The site at issue posed a mixed chemical problem: greasy side chains lay among charges of both signs and loops with backbone groups open to hydrogen bonding, and one small protein had to accommodate them all. The target was a RelE/ParE family toxin from a type II toxin-antitoxin system of Chryseobacterium, and its partner was a 73-residue minibinder.

The target sequence: MAKRLKWTEFSKSQRKDILEYWNTRNKSKEYSRKLNELFDKIALMILEYPEIGLKISGSECRGRLIRDYYIIYINSEKSIEILSIFDTRQNPEKLEKILGL

The starting binder: QNMKVIAKTKEGTTEYDMNAPDAREPFIVAFLRVRKVEDKKERKEIVKILKEFARKNKLSEYYLEYLDKVEKQ

Predicted complex (target, then binder):
Amino acid sequence: MAKRLKWTEFSKSQRKDILEYWNTRNKSKEYSRKLNELFDKIALMILEYPEIGLKISGSECRGRLIRDYYIIYINSEKSIEILSIFDTRQNPEKLEKILGL
Amino acid sequence: QNMKVIAKTKEGTTEYDMNAPDAREPFIVAFLRVRKVEDKKERKEIVKILKEFARKNKLSEYYLEYLDKVEKQ
């Protein structure tokens, strides 16, 4: 059975907010379009290579960095589930909460 | 100059190489793990290395603030 790629509602919301931030800041969709393609590419790469992200001790999660964003995901038998896109410029205590640490 | 972190926890010993060309990934993992390092002297040494990395790579001030909290505990 083929493994599924899923984005949680939270991670979809984060992805949308990130793109809107750049659209507003740059007054252009050029960068956000490239960034959105990069999110698609990294998600597909994680699906193909589930261990590409480093295991995060004390959690079920792995993390993979792309630009300034830390992609947090769970690899299970049936799916890759992307839980969050953490902006590494933000307070890392938020990352602890996301991971249940 | 020596930017390798060796973290000894109840879960085992892991080495993180901060000298790698794209060391931000191992940094984040070591950063999250340092709280679990049981030996206070060892934890302070690791925090020193992580702070140096954070400053060198111009990471946000939040990382330095977090590391201060971990060192204090």

Every structure and binding effect here came from computation, and none from measurement. Each mutant added one substitution to the running best, initially the starting binder, and only improvements were carried forward.

## Arg35 to Lys

Predicted binding for Arg35 to Lys showed a gain over the starting binder. In the binder's first helix, both side chains formed a salt bridge with the target's Glu96, so the contacts left the gain unexplained. Lys35 was carried forward.

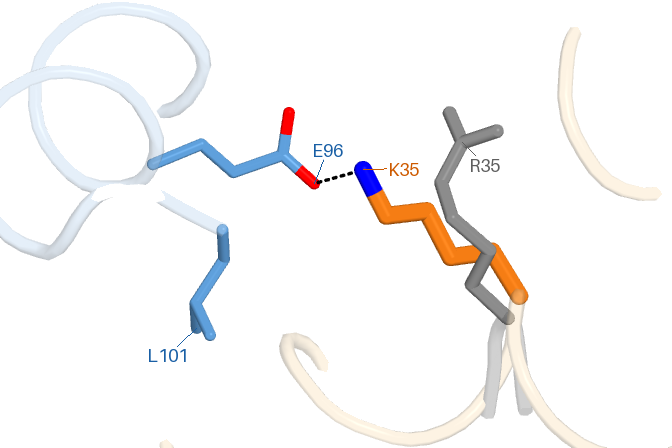
Arg35 to Lys beside target Glu96 and Leu101, with the old side chain gray, the new one orange and target residues blue. In every panel, a dashed line is a polar contact in that particular model; the text goes by what most predictions agree on, which may be fewer bonds.

## Lys69 to Leu

With Lys69 to Leu in place, modelled binding was weaker than for the running best. The lysine, in the binder's third helix, had paired with target Glu93, whereas leucine found no lasting partner. Losing that charge pair was the likely cost.

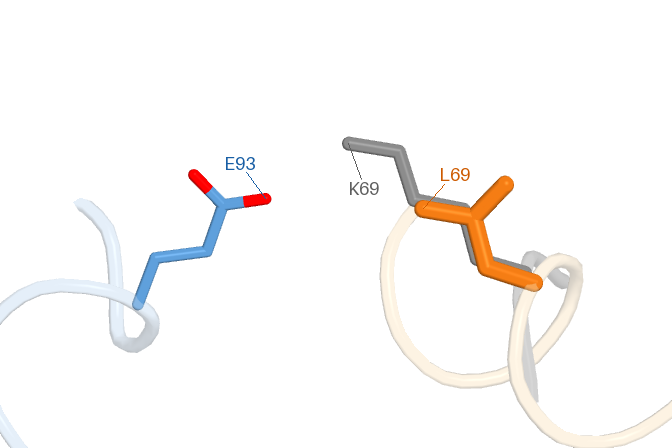
Lys69 to Leu, with target Glu93.

## Glu25 to Arg

For Glu25 to Arg, the computation gave much weaker binding. This first-helix glutamate had made a salt bridge with target Arg64 and a hydrogen bond to the backbone of Leu65. Arginine still lay against both but made neither bond, and binder Pro26 lost contact with target Leu54. Repulsion between the two arginines probably contributed.

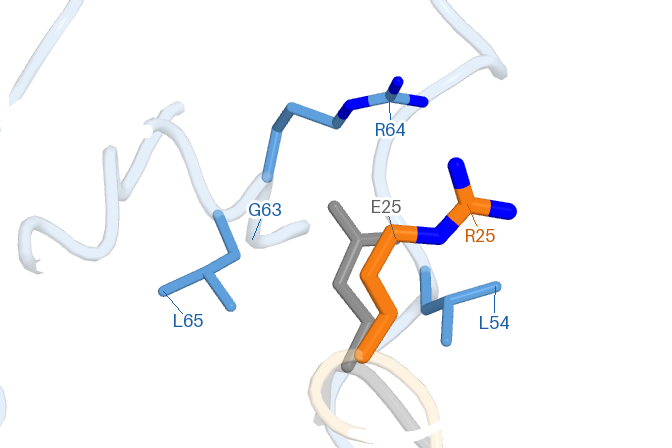
Glu25 to Arg, with target Leu54, Arg64 and Leu65.

## Asp39 to Asn

The predicted outcome for Asp39 to Asn, set against the running best, was a wash. Charged or neutral, this binder loop residue made no sustained contact with the target, and Asp39 stayed.

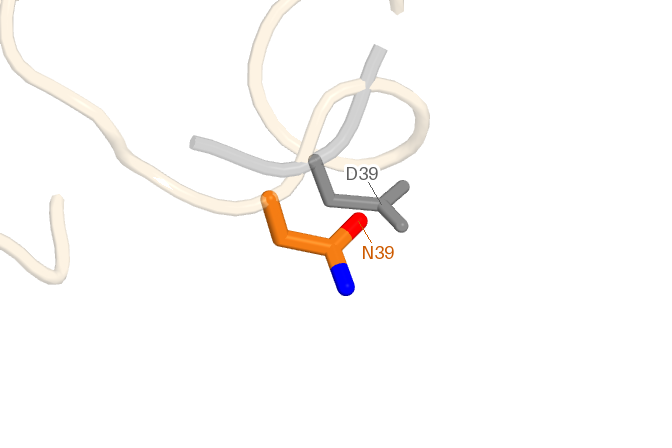
Asp39 to Asn, with no target residue near enough to draw.

## Met3 to Phe

The Met3 to Phe mutant showed improved binding in the prediction. Neither side chain engaged the target steadily from this binder loop, so the interface offered no explanation. Phe3 joined Lys35 in the running best.

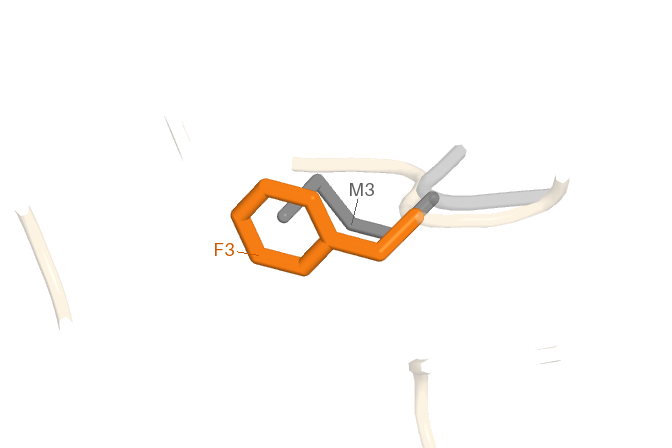
Met3 to Phe, with no target residue close enough to appear.

## Glu25 to Asp

After Glu25 to Asp, binding was expected to stay level with the running best. The shorter acid gave up the salt bridge to target Arg64 and the contact with Leu54, but still rested on Leu65 and hydrogen-bonded to its backbone. This suggested that the bridge itself was dispensable, and that arginine's trouble had been its positive charge. Glu25 was retained.

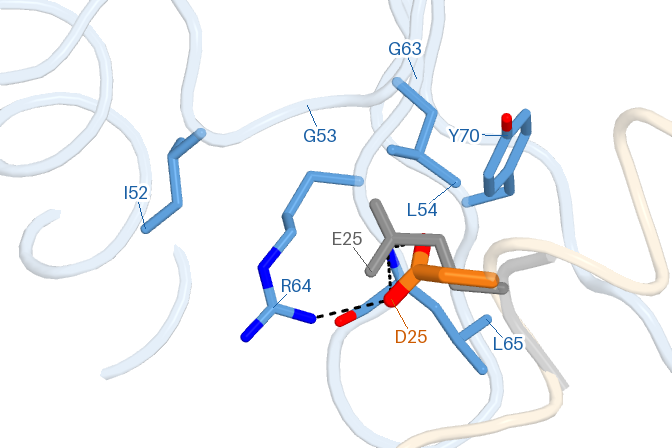
Glu25 to Asp amid target residues including Leu54, Arg64 and Leu65.

## Leu32 to Trp

When Leu32 to Trp was examined, the result was a large loss of predicted binding. From the first helix, leucine had nestled against target Leu95 and Leu101, while the tryptophan mutant could not be placed reliably. Its double ring may have been too bulky for that hydrophobic patch.

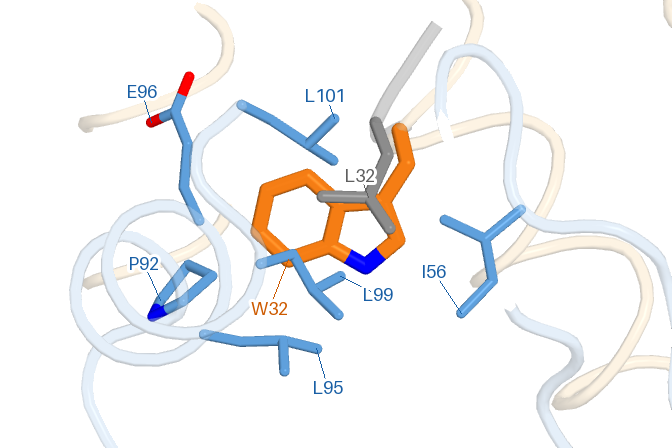
Leu32 to Trp, with target residues including Leu95, Leu99 and Leu101.

## Tyr63 to Met

With Tyr63 to Met, modelled binding was far weaker than for the running best. This third-helix tyrosine had done two jobs, lying against target Pro92 and hydrogen-bonding to the backbone of Thr88. The mutant's binding arrangement was uncertain, but a flexible chain with neither ring nor hydroxyl plausibly made a poor stand-in.

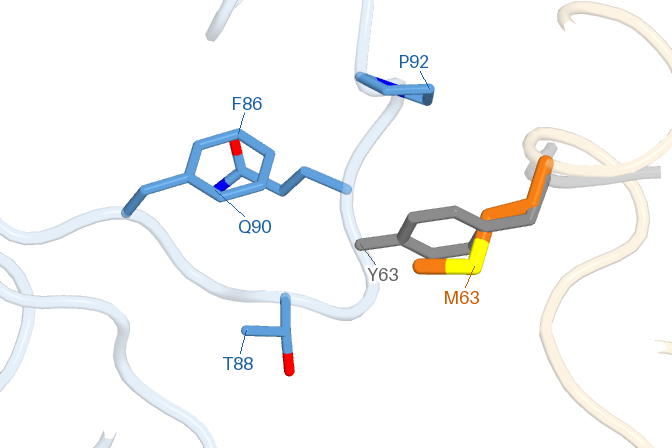
Tyr63 to Met, with target Phe86, Thr88, Gln90 and Pro92.

## Tyr63 to Ile

The calculation for Tyr63 to Ile returned much weaker binding, with no dependable placement on the target. Short, branched isoleucine had no way to replace the hydrogen bond to target Thr88. Hydrophobic character alone was apparently insufficient here.

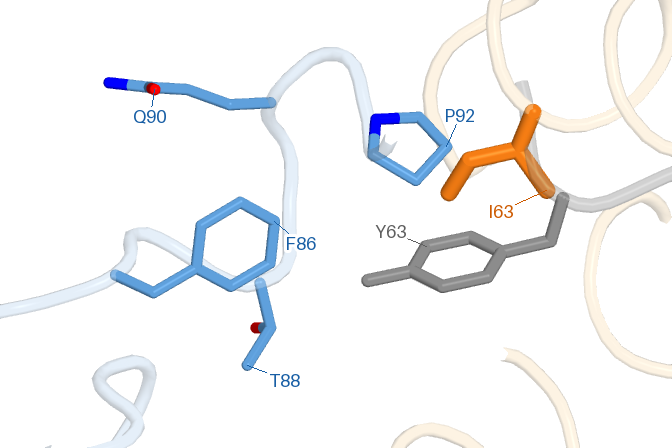
Tyr63 to Ile, with target Phe86, Thr88, Gln90 and Pro92.

## Arg24 to Glu

For Arg24 to Glu, the predicted outcome relative to the running best was a heavy loss. In the first helix, arginine had formed a salt bridge with target Asp68 and a hydrogen bond to the backbone of Arg67. Glutamate kept only the contact with target Leu65. An acid presumably suited neither the nearby aspartate nor the backbone that arginine had reached.

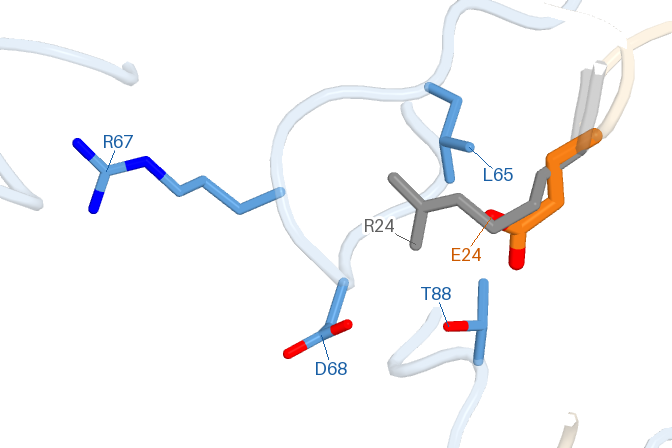
Arg24 to Glu, with target Leu65, Arg67 and Asp68.

## Tyr62 to Ile

The Tyr62 to Ile mutant showed sharply reduced binding in the model. This third-helix ring had spanned target Gln90, Asn91 and Pro92, while isoleucine reached only the last two. Although binder Tyr66 picked up a contact with Pro92, a broad, flat side chain at position 62 seemed to cover this stretch better.

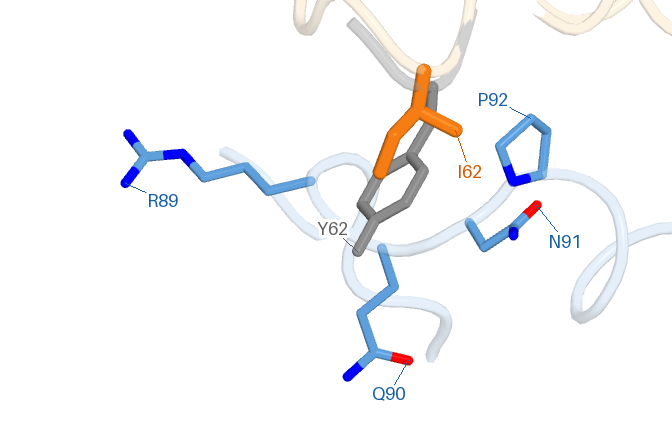
Tyr62 to Ile, with target Gln90, Asn91 and Pro92.

## Lys35 to Gln

Once Lys35 to Gln was introduced, binding was expected to decrease. The salt bridge with target Glu96 became a hydrogen bond, and binder Glu11 lost its bond to target Ser57. A neutral amide was probably a poorer partner for that glutamate than lysine's positive charge.

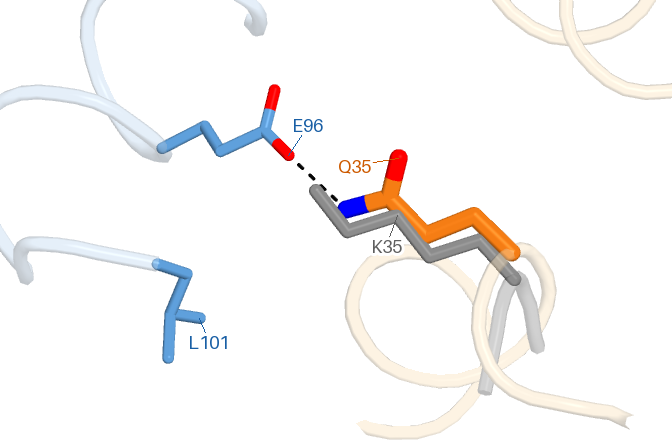
Lys35 to Gln, with target Glu96 and Leu101.

## Tyr63 to Asp

Binding was computed for Tyr63 to Asp, and the result was a large loss against the running best. No trustworthy bound arrangement emerged. Aspartate was polar, but likely too short to reach the target's Thr88 backbone and ill-suited to covering Pro92.

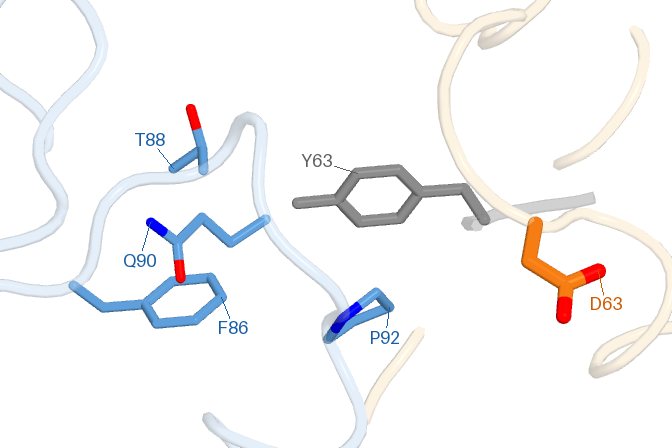
Tyr63 to Asp laid onto the earlier design's pose, with target Phe86, Thr88, Gln90 and Pro92.

## Glu11 to His

With Glu11 to His in place, predicted binding was weaker. From a binder loop, glutamate had hydrogen-bonded to target Ser57 and the backbone of Gly58, whereas histidine held no persistent contact. Those lost bonds seemed to outweigh a new contact between binder Leu32 and target Leu99.

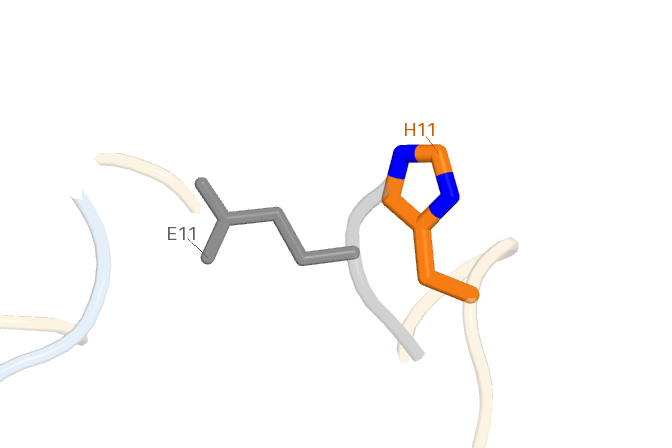
Glu11 to His, with the old binder laid onto the new pose and no target residue near enough to draw.

## Lys36 to Arg

Computation for Lys36 to Arg gave much tighter binding. The first-helix lysine had only grazed target Leu101, but arginine hydrogen-bonded to the backbone of target Ser57, perhaps thanks to its longer reach and multiple donor groups. Meanwhile binder Leu32 gained contact with target Leu99, and binder Glu11 lost its bonds to Ser57 and Gly58. Arg36 appeared to take over the hold on that loop, and it entered the running best.

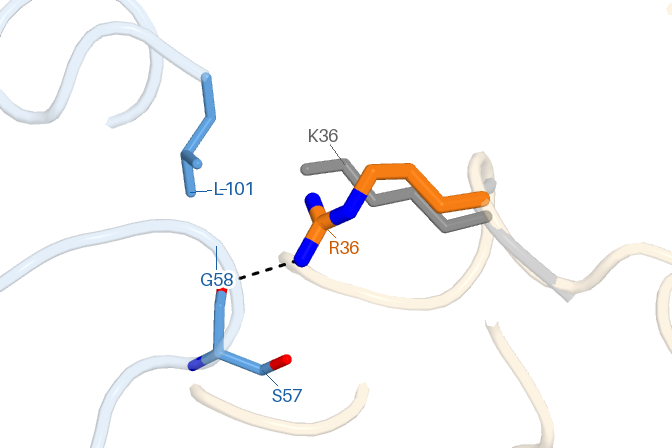
Lys36 to Arg, with target Ser57, Gly58 and Leu101.

## Glu11 to Phe

The modelled outcome for Glu11 to Phe, compared with the running best, was a large loss. Glutamate by now only brushed target Ser57 and Gly58. Phenylalanine settled against Gly58, while binder Arg36 switched its hydrogen bond from the backbone of Ser57 to that of target Leu101. The ring may therefore have displaced a more valuable interaction than the one it made.

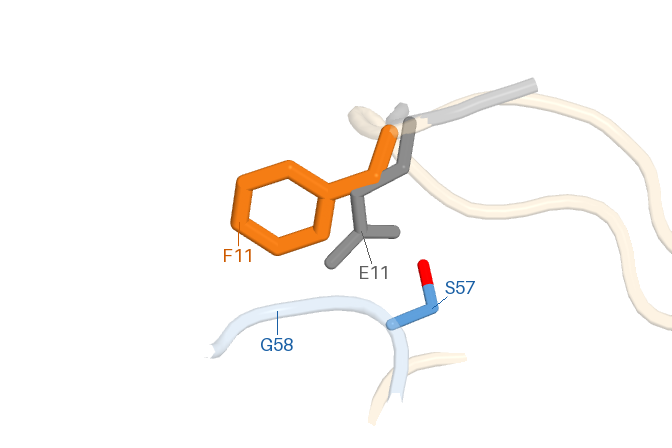
Glu11 to Phe, with target Ser57 and Gly58.

## Ile28 to Leu

The Ile28 to Leu mutant showed essentially unchanged predicted binding. Both isomers leaned on target Tyr70 from the first helix, suggesting that the position of the branch mattered little. Ile28 stayed.

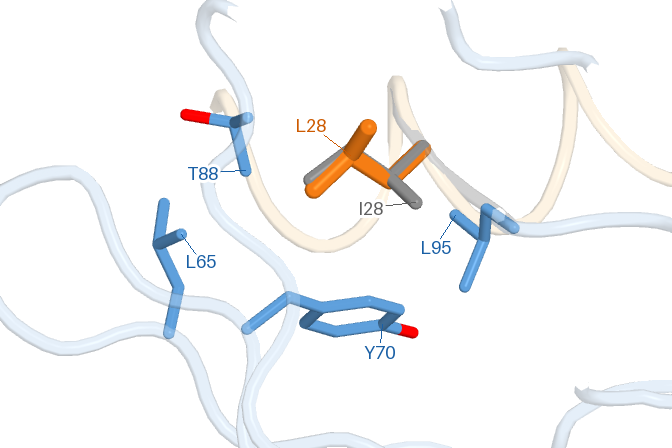
Ile28 to Leu, with target Leu65, Tyr70, Thr88 and Leu95.

## The overall best

The best design carried Met3 to Phe, Arg35 to Lys and Lys36 to Arg, and its predicted binding was far better than the starting binder's.

Its sequence: QNFKVIAKTKEGTTEYDMNAPDAREPFIVAFLRVKRVEDKKERKEIVKILKEFARKNKLSEYYLEYLDKVEKQ

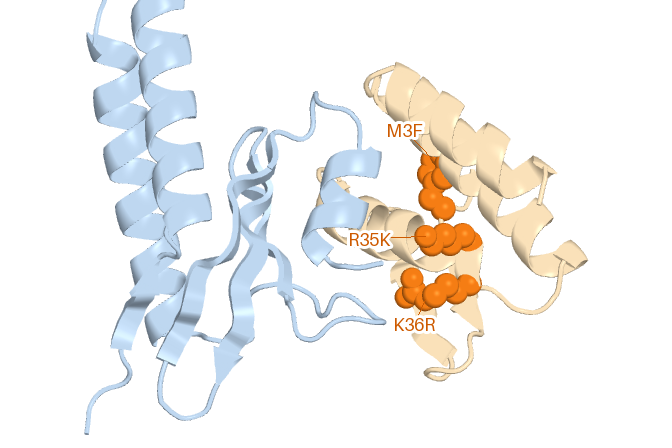
The final complex, with the target pale blue, the binder pale orange and the side chains that differ from the start as orange spheres.

So what did this target want? The predictions favored an interface carried by the binder's first and third helices. Its hydrophobic part called for moderately sized aliphatic side chains: isoleucine or leucine at 28 against target Tyr70, and leucine at 32 against target Leu95 and Leu99. Tyrosines were preferred at binder positions 62 and 63, both lying on target Pro92, with Tyr63 also bonding to the Thr88 backbone.

Around these, the predictions favored complementary charges, with binder Arg24, Lys35 and Lys69 facing target Asp68, Glu96 and Glu93 respectively, and either acid at binder position 25 near target Arg64. They also favored binder Arg36 for the target's Ser57 backbone, glutamate at 11, and, for reasons the contacts did not reveal, phenylalanine at 3. They argued against reversing the charge at 24 or 25, removing it at 35 or 69, putting rings at 11 or 32, and trading either of those tyrosines for a smaller, nonaromatic side chain.